Nanobody variants against a Spirosoma carrier domain

The target is a carrier domain-containing protein from Spirosoma.

Target sequence: MTNYERAFQKLQQFLSRTFTLPYSTIAAYQQLQGTLGLSEWEFTEAVVVLETHFGVVLPDEALTPRLTVGELCTLVSQQAGIPNR

Starting nanobody, numbered sequentially along the chain: QVQLVESGGGLVQAGGSLRLSCAASGYTSSLIWMGWFRQAPGKEREGVAAMIFLRDITLYADSVKGRFTISRDKGKNTVYLQMDSLKPEDTATYYCAAGRFDPGLNLEYHWGQGTQVTVSS

The predicted pose of the binder on its target:
Amino acid sequence: MTNYERAFQKLQQFLSRTFTLPYSTIAAYQQLQGTLGLSEWEFTEAVVVLETHFGVVLPDEALTPRLTVGELCTLVSQQAGIPNR
Amino acid sequence: QVQLVESGGGLVQAGGSLRLSCAASGYTSSLIWMGWFRQAPGKEREGVAAMIFLRDITLYADSVKGRFTISRDKGKNTVYLQMDSLKPEDTATYYCAAGRFDPGLNLEYHWGQGTQVTVSS
């Protein structure tokens, strides 16, 4: 699996378990704070989960209010090196 | 285990100030954030303020921005909530909360017992 796919799966799992979002409602084009309805606080928790899981820190300017699921996963995958290569 | 102990609640007149404190003990090295939630009777619990340790940033609910300040003792696992310009609508039970990851990367929430803040007009 690619880094993007791993980030997407982790984010799906977190959102589904933590915020009770059905897996079928989580698609790459959807805005985390817009369409999915996450508060600024909930959005920050999702970001920190991915950052901690992949051992990265995303730049603050990349974390915009309209950021989509796919854009977040892309940012994480670009900053991450996947161990075991 | 993590244990959280709040203090500093009380009765205060509108426009007044209070300072809450929360001391964390136990397995605190894996905490990723500490913060404050509140719950008024008949309402859902809501986040008030948090400090995210890894990013060295703070978060505030819109309703408290500019009035409340979260801070941390350097080198200690104690956070404070300075509440200024208090309003009757700030009346609630305030809970200290902390988050850490379990091995499955689920965010574990840890809660204090709560401290009452009552703002009278």
């Amino acid at each position: 699996m690619t880094n993007y796919e791993r980030a997407f799966q982790k984010l799906q799992q977190f959102l589904s378990r933590t915020f009770t979002l059905p897996y079928s409602t989580i698609a790459a084009y959807q805005q985390l704070q817009g369409t999915l309805g996450l508060s600024e606080w909930e959005f920050t928790e999702a970001v920190v989960v991915l950052e901690t899981h992949f051992g990265v820190v995303l730049p603050d300017e990349a974390l915009t209010p309209r950021l989509t699921v796919g854009e977040l996963c892309t940012l994480v995958s670009q900053q991450a090196g996947i161990p075991n290569r | 285990q993590v244990q959280l102990v709040e203090s500093g609640g009380g009765l205060v007149q509108a426009g007044g100030s209070l300072r809450l404190s929360c001391a964390a003990s136990g397995y605190t090295s894996s905490l990723i954030w500490m913060g404050w939630f509140r719950q008024a009777p008949g309402k859902e619990r809501e986040g008030v303020a948090a400090m995210i340790f890894l990013r060295d940033i703070t978060l505030y609910a819109d309703s408290v921005k500019g009035r409340f300040t979260i801070s941390r003792d350097k080198g200690k696992n104690t956070v404070y909530l300075q509440m200024d310009s208090l309003k009757p609508e700030d009346t609630a039970t305030y809970y200290c909360a902390a988050g850490r990851f379990d091995p499955g990367l689920n965010l574990e929430y840890h809660w204090g017992q709560g401290t009452q803040v009552t703002v009278s007009s």

All structures and binding changes described here are computational predictions rather than experimental observations.

The first variant, Ile32Pro/Leu59Ile/Phe101Leu, is predicted to bind worse than the parent sequence, meaning the best design so far. In the parent, binder Ile32 grazes target Val48, Leu59 rests against target Trp41 and Thr44, and Phe101 covers target Val49 and Thr52. Reshaping these side chains may spoil the nonpolar fit, but the variant has no reliable pose to show how.

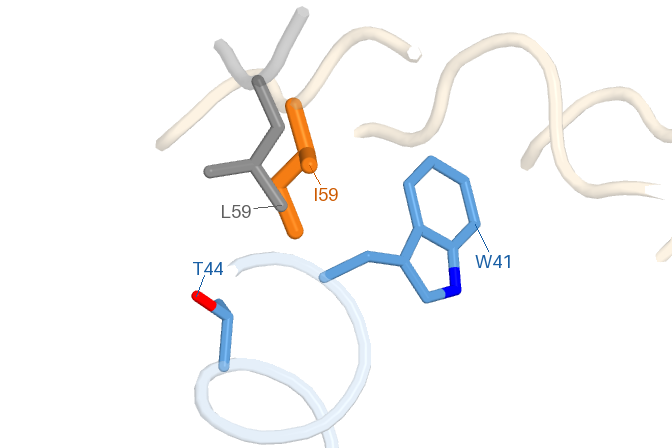
Leu59Ile beside target Trp41 and Thr44, with the old side chain gray, the new one orange and target residues blue. Each close-up shows one of several predicted models, with close polar atoms joined by dashes; some don't hold up in repeat predictions, and the text doesn't count them.

Arg55Tyr/Gly104Glu/Tyr109Asp is predicted to diminish binding. It removes the salt bridges from CDR2 Arg55 to target Glu51 and Asp60, and puts an acid where CDR3 Tyr109 hydrogen-bonds to target Glu45. Both swaps seem ill suited to acidic partners, although the new placement is uncertain.

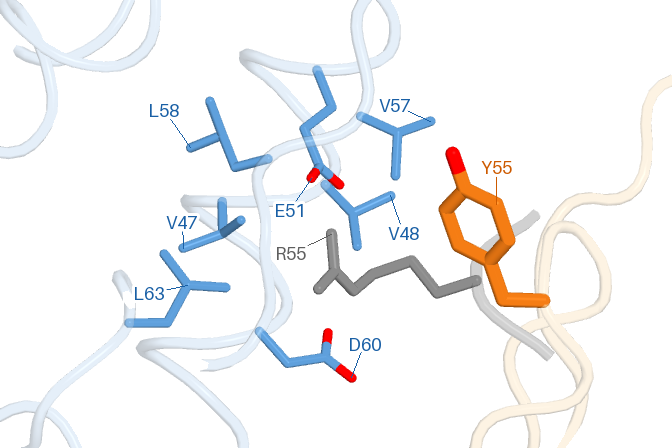
Arg55Tyr overlaid near target Glu51, Leu58 and Asp60.

With Ile32Val/Arg55Met/Leu59Asn, predicted binding is weaker, and no clear pose emerges. Methionine keeps much of arginine's length without its charge, while asparagine brings a polar amide to the position facing target Trp41. Either could contribute.

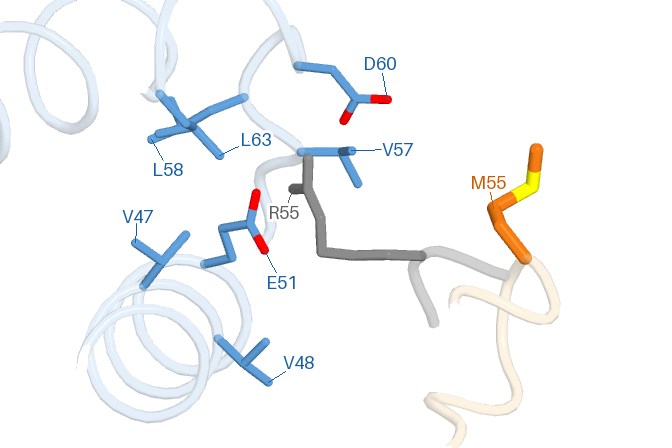
Arg55Met overlaid near target Val48, Glu51 and Asp60.

Ala50Ile alone is predicted to bind worse. The methyl group of CDR2 Ala50 lies against target Trp41, which also touches framework Phe37. The variant's geometry is unresolved, but a larger, branched side chain probably crowds the tryptophan.

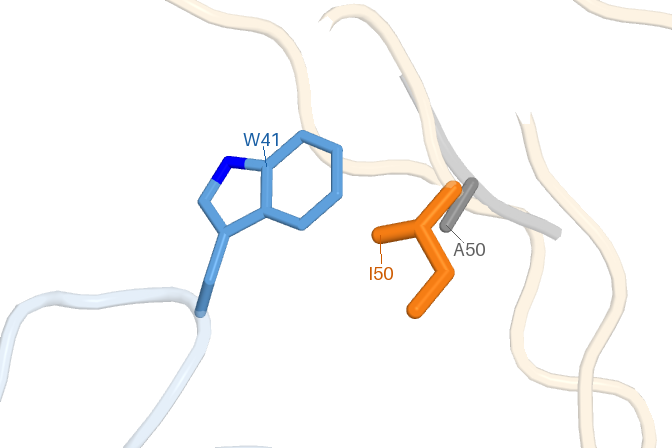
Ala50Ile next to target Trp41.

When Arg55Tyr is tested by itself, the modelled interface deteriorates. Besides forming salt bridges, the arginine lies along target Val48 and Glu51 and hydrogen-bonds to the backbone of target Leu58. Tyrosine yields no dependable pose, suggesting that a neutral ring cannot replace a long cation here.

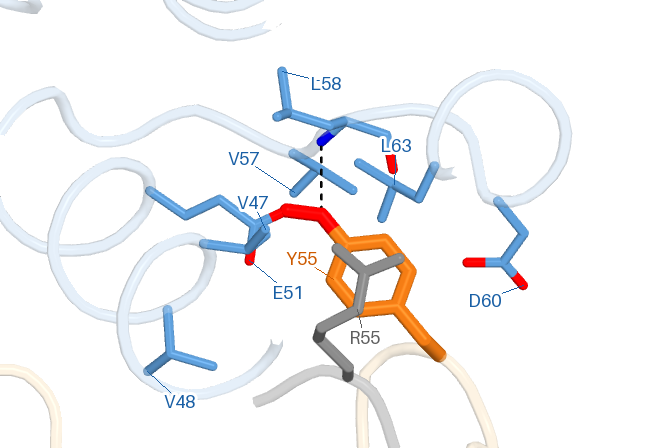
Arg55Tyr among target Val48, Glu51, Leu58 and Asp60.

Gly104Tyr/Asn106Gln leaves predicted binding about the same, and the parent stays. In CDR3, Gly104 only brushes target Lys10, and Asn106 hydrogen-bonds to target Arg17. Glutamine retains an amide, but the pose is too uncertain to say whether that bond survives.

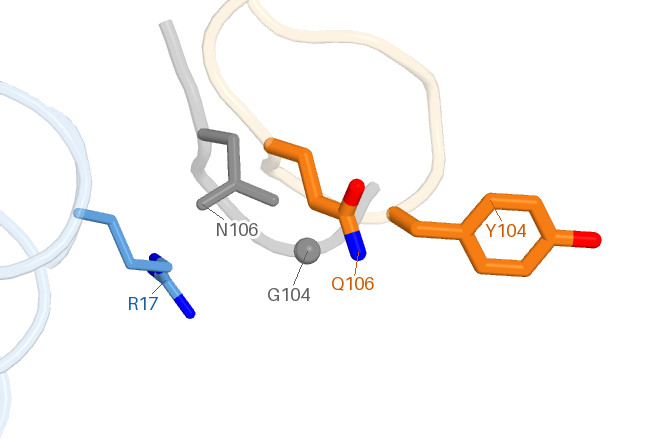
Gly104Tyr/Asn106Gln overlaid near target Arg17.

Leu54Val/Leu105Asp is predicted to boost binding and becomes the parent sequence. In CDR2, Leu54 hardly reaches target Thr52, whereas Val54 settles against target Val48. In CDR3, Leu105 leans on target Lys10 and His53; Asp105 keeps the histidine contact and adds hydrogen bonds to both, the one to Lys10 involving backbone. A polar residue plausibly suits these neighbors, though either swap could supply the gain. It comes despite the loss of binder Arg55's backbone bond and a salt bridge from framework Lys65 to target Glu40.

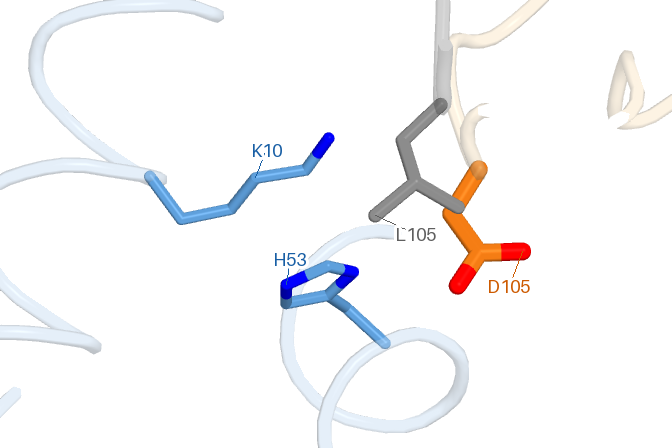
Leu105Asp with target Lys10 and His53.

Trp33Val/Ile52His/Val54Phe is predicted to bind about as well as this parent and is not kept. Val33 gives up the contact of CDR1 Trp33 with target Trp41, position 52 moves from target Thr44 to Val48, and Phe54 reaches target Glu51 and Gly55 through Val57. Binder Lys65 regains target Glu40, but binder Asp62 also approaches that acid. Gains and losses may cancel.

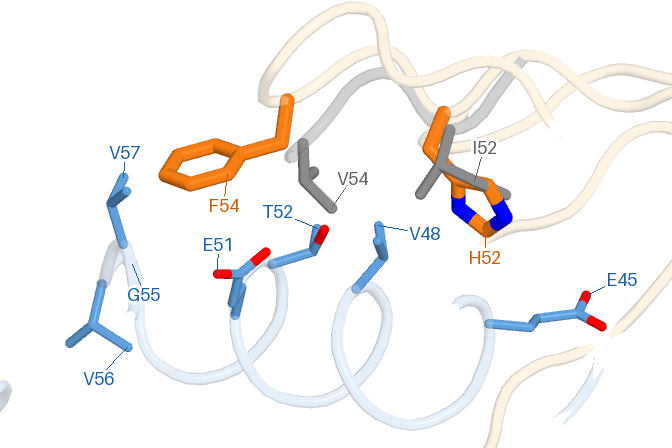
Ile52His/Val54Phe overlaid near target Val48, Glu51, Val56 and Val57.

With Tyr109Arg, the modelled interface improves, and the swap is carried forward. The tyrosine's hydrogen bond to target Glu45 becomes a salt bridge, and binder Trp33 now packs against the same glutamate. Because this is a single swap, it makes a good case for positive charge opposite Glu45.

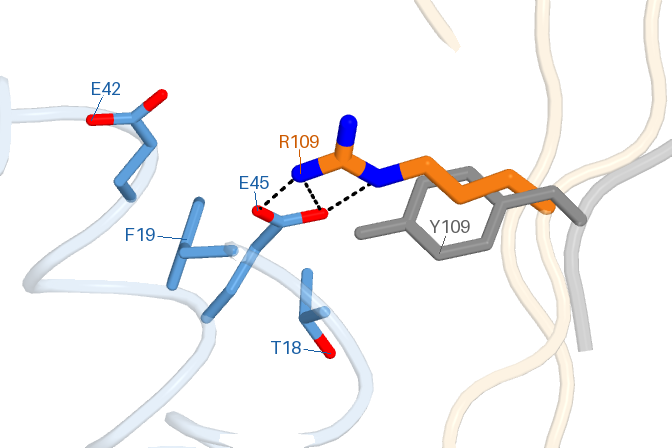
Tyr109Arg near target Thr18, Glu42 and Glu45.

Trp33Lys/Asp105Glu/Leu107Phe is predicted to bind far worse. It removes an indole that touches target Trp41 and hydrogen-bonds to Glu45, lengthens the acid bonded to target His53, and enlarges CDR3 Leu107 beside target Phe14 and Glu45. Without a credible pose, the loss cannot be assigned to one swap.

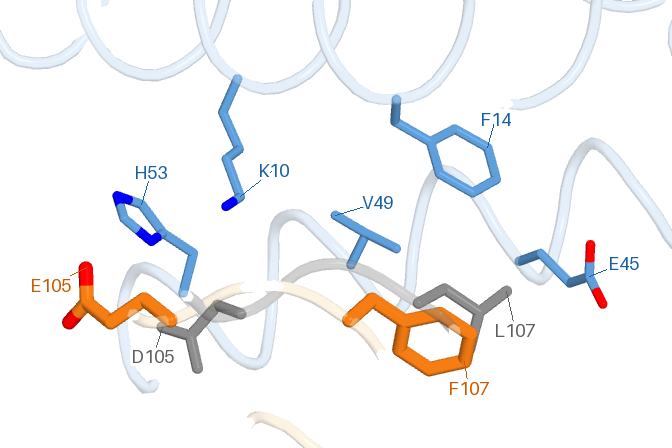
Asp105Glu/Leu107Phe with target Lys10, Phe14, Glu45 and His53.

For Phe101Leu/Asn106Tyr/Arg109Met, predicted binding is much weaker. In the parent, Phe101 spans target Val48, Val49 and Thr52, and Asn106 hydrogen-bonds to target Lys10 and Gln13. The new arrangement is unclear, but methionine cannot form the salt bridge to target Glu45, a likely part of the cost.

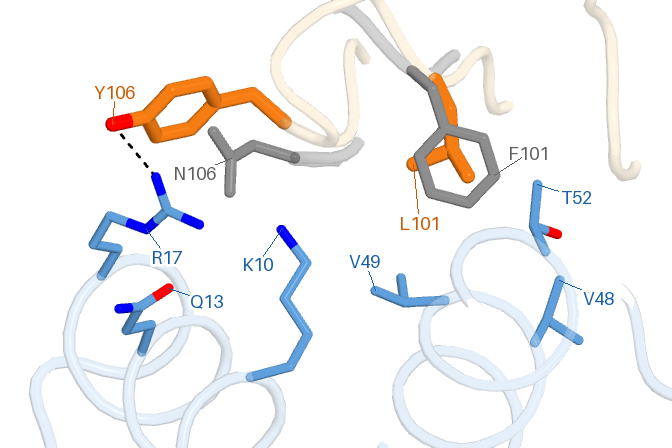
Phe101Leu/Asn106Tyr near target Gln13, Arg17, Val49 and Thr52.

Ser30Asp/Thr58Asp/Glu108Gln is predicted to bind better and becomes the parent sequence. None of these positions, one in each CDR, touches the target consistently before or after, so direct contacts do not explain the result. The effect may be indirect: binder Asp105 trades its backbone bond with target Lys10 for a salt bridge, and binder Asn106 switches a hydrogen bond from Lys10 to target Arg17.

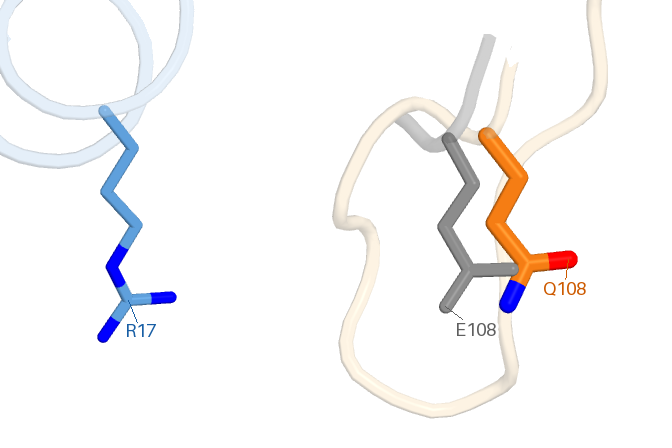
Glu108Gln in the vicinity of target Arg17.

Trp33Phe is predicted to diminish binding. The tryptophan packs against target Trp41 and Glu45 and hydrogen-bonds to the latter, while phenylalanine, smaller and lacking a donor, only skims Glu45. Binder Asp105 also reverts from its salt bridge to a backbone bond. These losses probably matter in this parent, although the earlier variant containing Val33 tolerated the indole's removal.

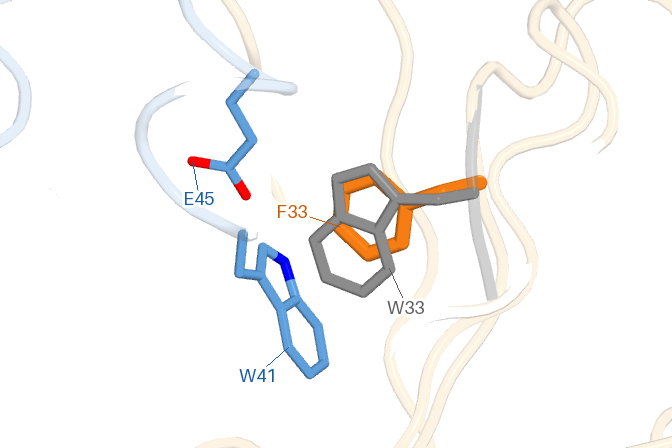
Trp33Phe beside target Trp41 and Glu45.

The modelled interface deteriorates with Phe101Leu/Asp105Phe. Leu101 retains target Val49 and Thr52 but no longer reaches Val48. Phe105 lies against target Thr52 and His53 and has a backbone bond with Lys10, but forfeits the aspartate's salt bridge and its hydrogen bond to His53. The new packing apparently does not repay these combined losses.

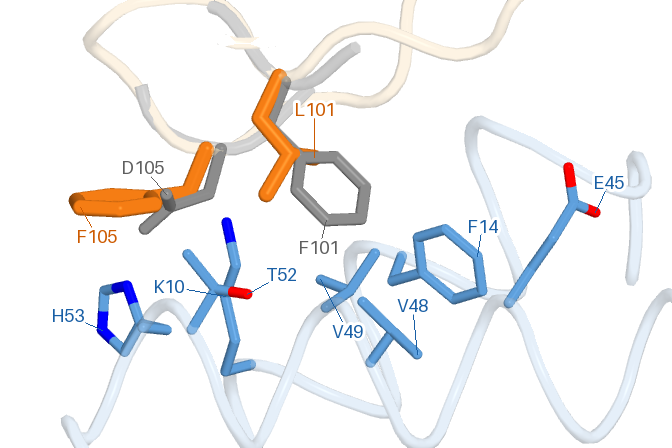
Phe101Leu/Asp105Phe with target Lys10, Val48, Val49, Thr52 and His53.

Leu59Ile/Gly104Lys/Leu107Arg is predicted to bind much worse. In the parent, Leu59 touches target Glu40 and Trp41, Gly104 has a backbone bond with target Lys10, and Leu107 meets target Thr18. Two new cations near the target's Lys10 and Arg17 could be repelled, though no trustworthy pose confirms this.

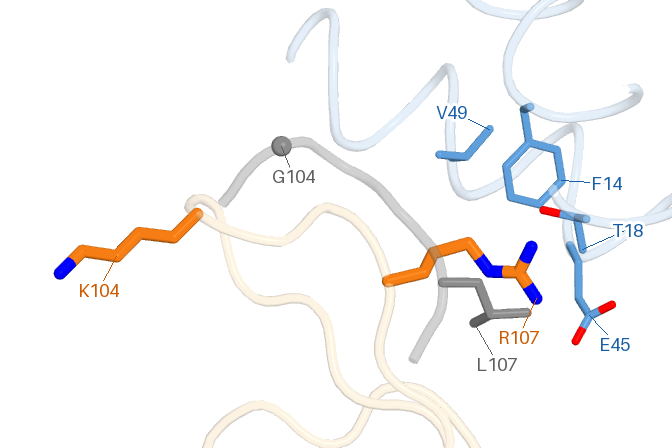
Gly104Lys/Leu107Arg overlaid near target Phe14, Thr18, Glu45 and Val49.

With Leu107Phe alone, predicted binding is weaker. Position 107 leaves target Thr18 for Phe14 and Val49, seemingly good partners for a ring. Other contacts rearrange, however: binder Trp33 loses target Trp41, Leu59 loses target Glu40, and Ile52 moves from target Thr44 to Val48. In this parent, those changes may outweigh the local gain.

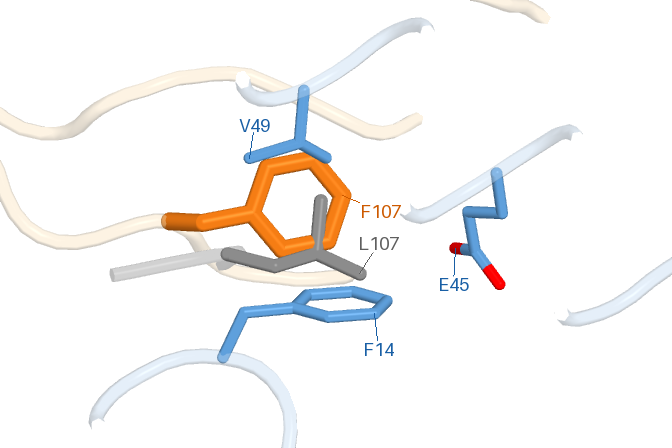
Leu107Phe overlaid near target Phe14, Glu45 and Val49.

Trp33Phe/Met34Glu/Leu107Phe is predicted to boost binding and is adopted as the parent sequence. The pose shifts, letting Phe107 pack against target Phe14 and Val49 while forming backbone hydrogen bonds with target Gln13 and Arg17. Binder Ile32 gains target Val49 and Thr52, and neither Phe33 nor Glu34 holds a lasting target contact. Each phenylalanine swap is unfavorable alone, so the benefit seems to depend on the combination, perhaps through the new pose. The role of Glu34 is not isolated.

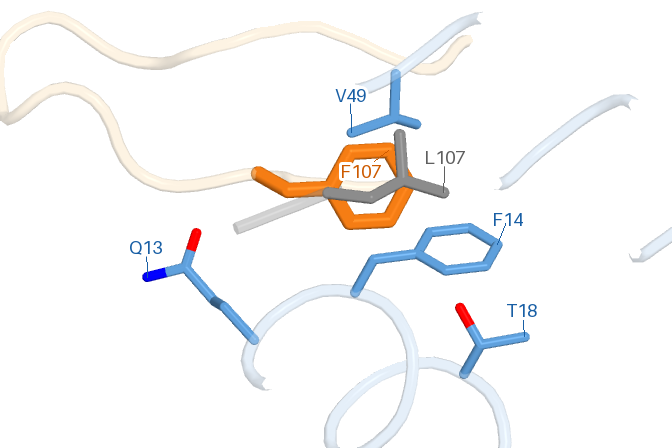
Leu107Phe overlaid near target Gln13, Phe14, Thr18 and Val49.

Asp105Phe/Phe107Leu/Arg109Tyr is predicted to diminish binding sharply, with no convincing pose. It removes the charges paired with target Lys10 and Glu45, along with the ring against target Phe14 and Val49. Losing these CDR3 anchors together probably accounts for the drop.

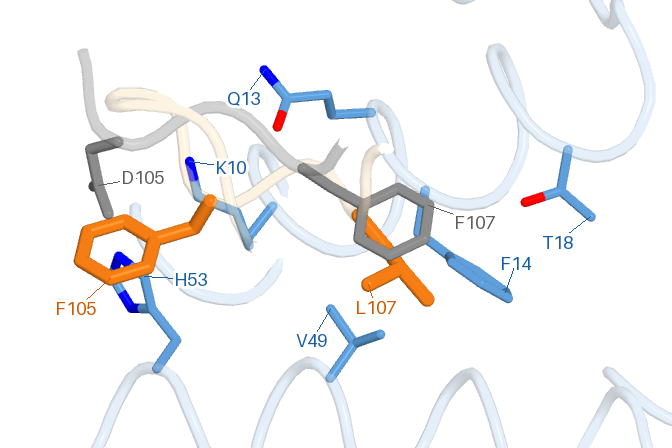
Asp105Phe/Phe107Leu overlaid near target Lys10, Phe14, Val49 and His53.

Ile32Phe/Ala50Ile/Asn106Gln is predicted to bind far worse. Binder Ile32 now fits against target Val48, Val49 and Thr52, Ala50 still meets target Trp41, and Asn106 hydrogen-bonds to target Gln13. Every swap adds bulk at an existing contact, so crowding is plausible, particularly as Ala50Ile is unfavorable alone. The variant's own contacts cannot be established.

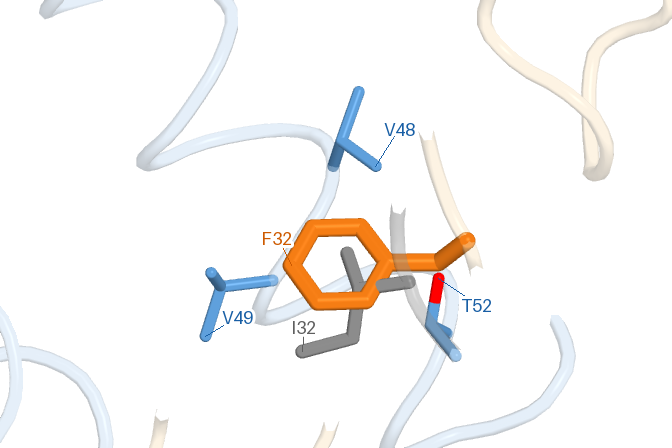
Ile32Phe facing target Val48, Val49 and Thr52.

The best design overall carries Ser30Asp/Trp33Phe/Met34Glu/Leu54Val/Thr58Asp/Leu105Asp/Leu107Phe/Glu108Gln/Tyr109Arg. It has a confidently modelled interface and is predicted to bind far better than the starting nanobody.

Final sequence: QVQLVESGGGLVQAGGSLRLSCAASGYTSDLIFEGWFRQAPGKEREGVAAMIFVRDIDLYADSVKGRFTISRDKGKNTVYLQMDSLKPEDTATYYCAAGRFDPGDNFQRHWGQGTQVTVSS

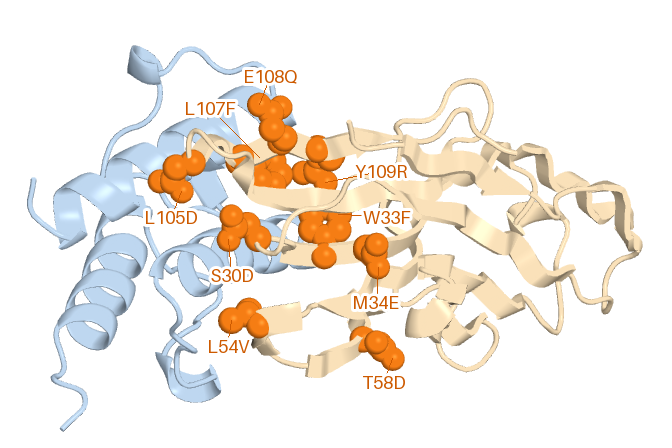
The final complex, with the target pale blue, the binder pale orange and side chains that differ from the start as orange spheres.

Against this target, the predictions favor nonpolar packing bordered by matched charges. Binder Ile32, Ile52, Val54 and Phe101 cover the surface around target Val48, Val49 and Thr52, while Phe37, Leu59 and a small Ala50 accommodate target Trp41. Arginine is preferred at binder position 55, facing target Glu51 and Asp60, and at 109, facing target Glu45. Aspartate at 105 complements target Lys10 and His53, and the amide of binder Asn106 meets target Gln13. Phenylalanine at 107 fits against target Phe14 and Val49, but is favored only in the company of Phe33 and Glu34.

The predictions argue against added bulk at binder position 50 and against neutral replacements for either arginine. With less certainty, since these swaps come only in combinations, they also disfavor shrinking Phe101, replacing Asp105 with a nonpolar residue, and placing cations near the target's Lys10 and Arg17.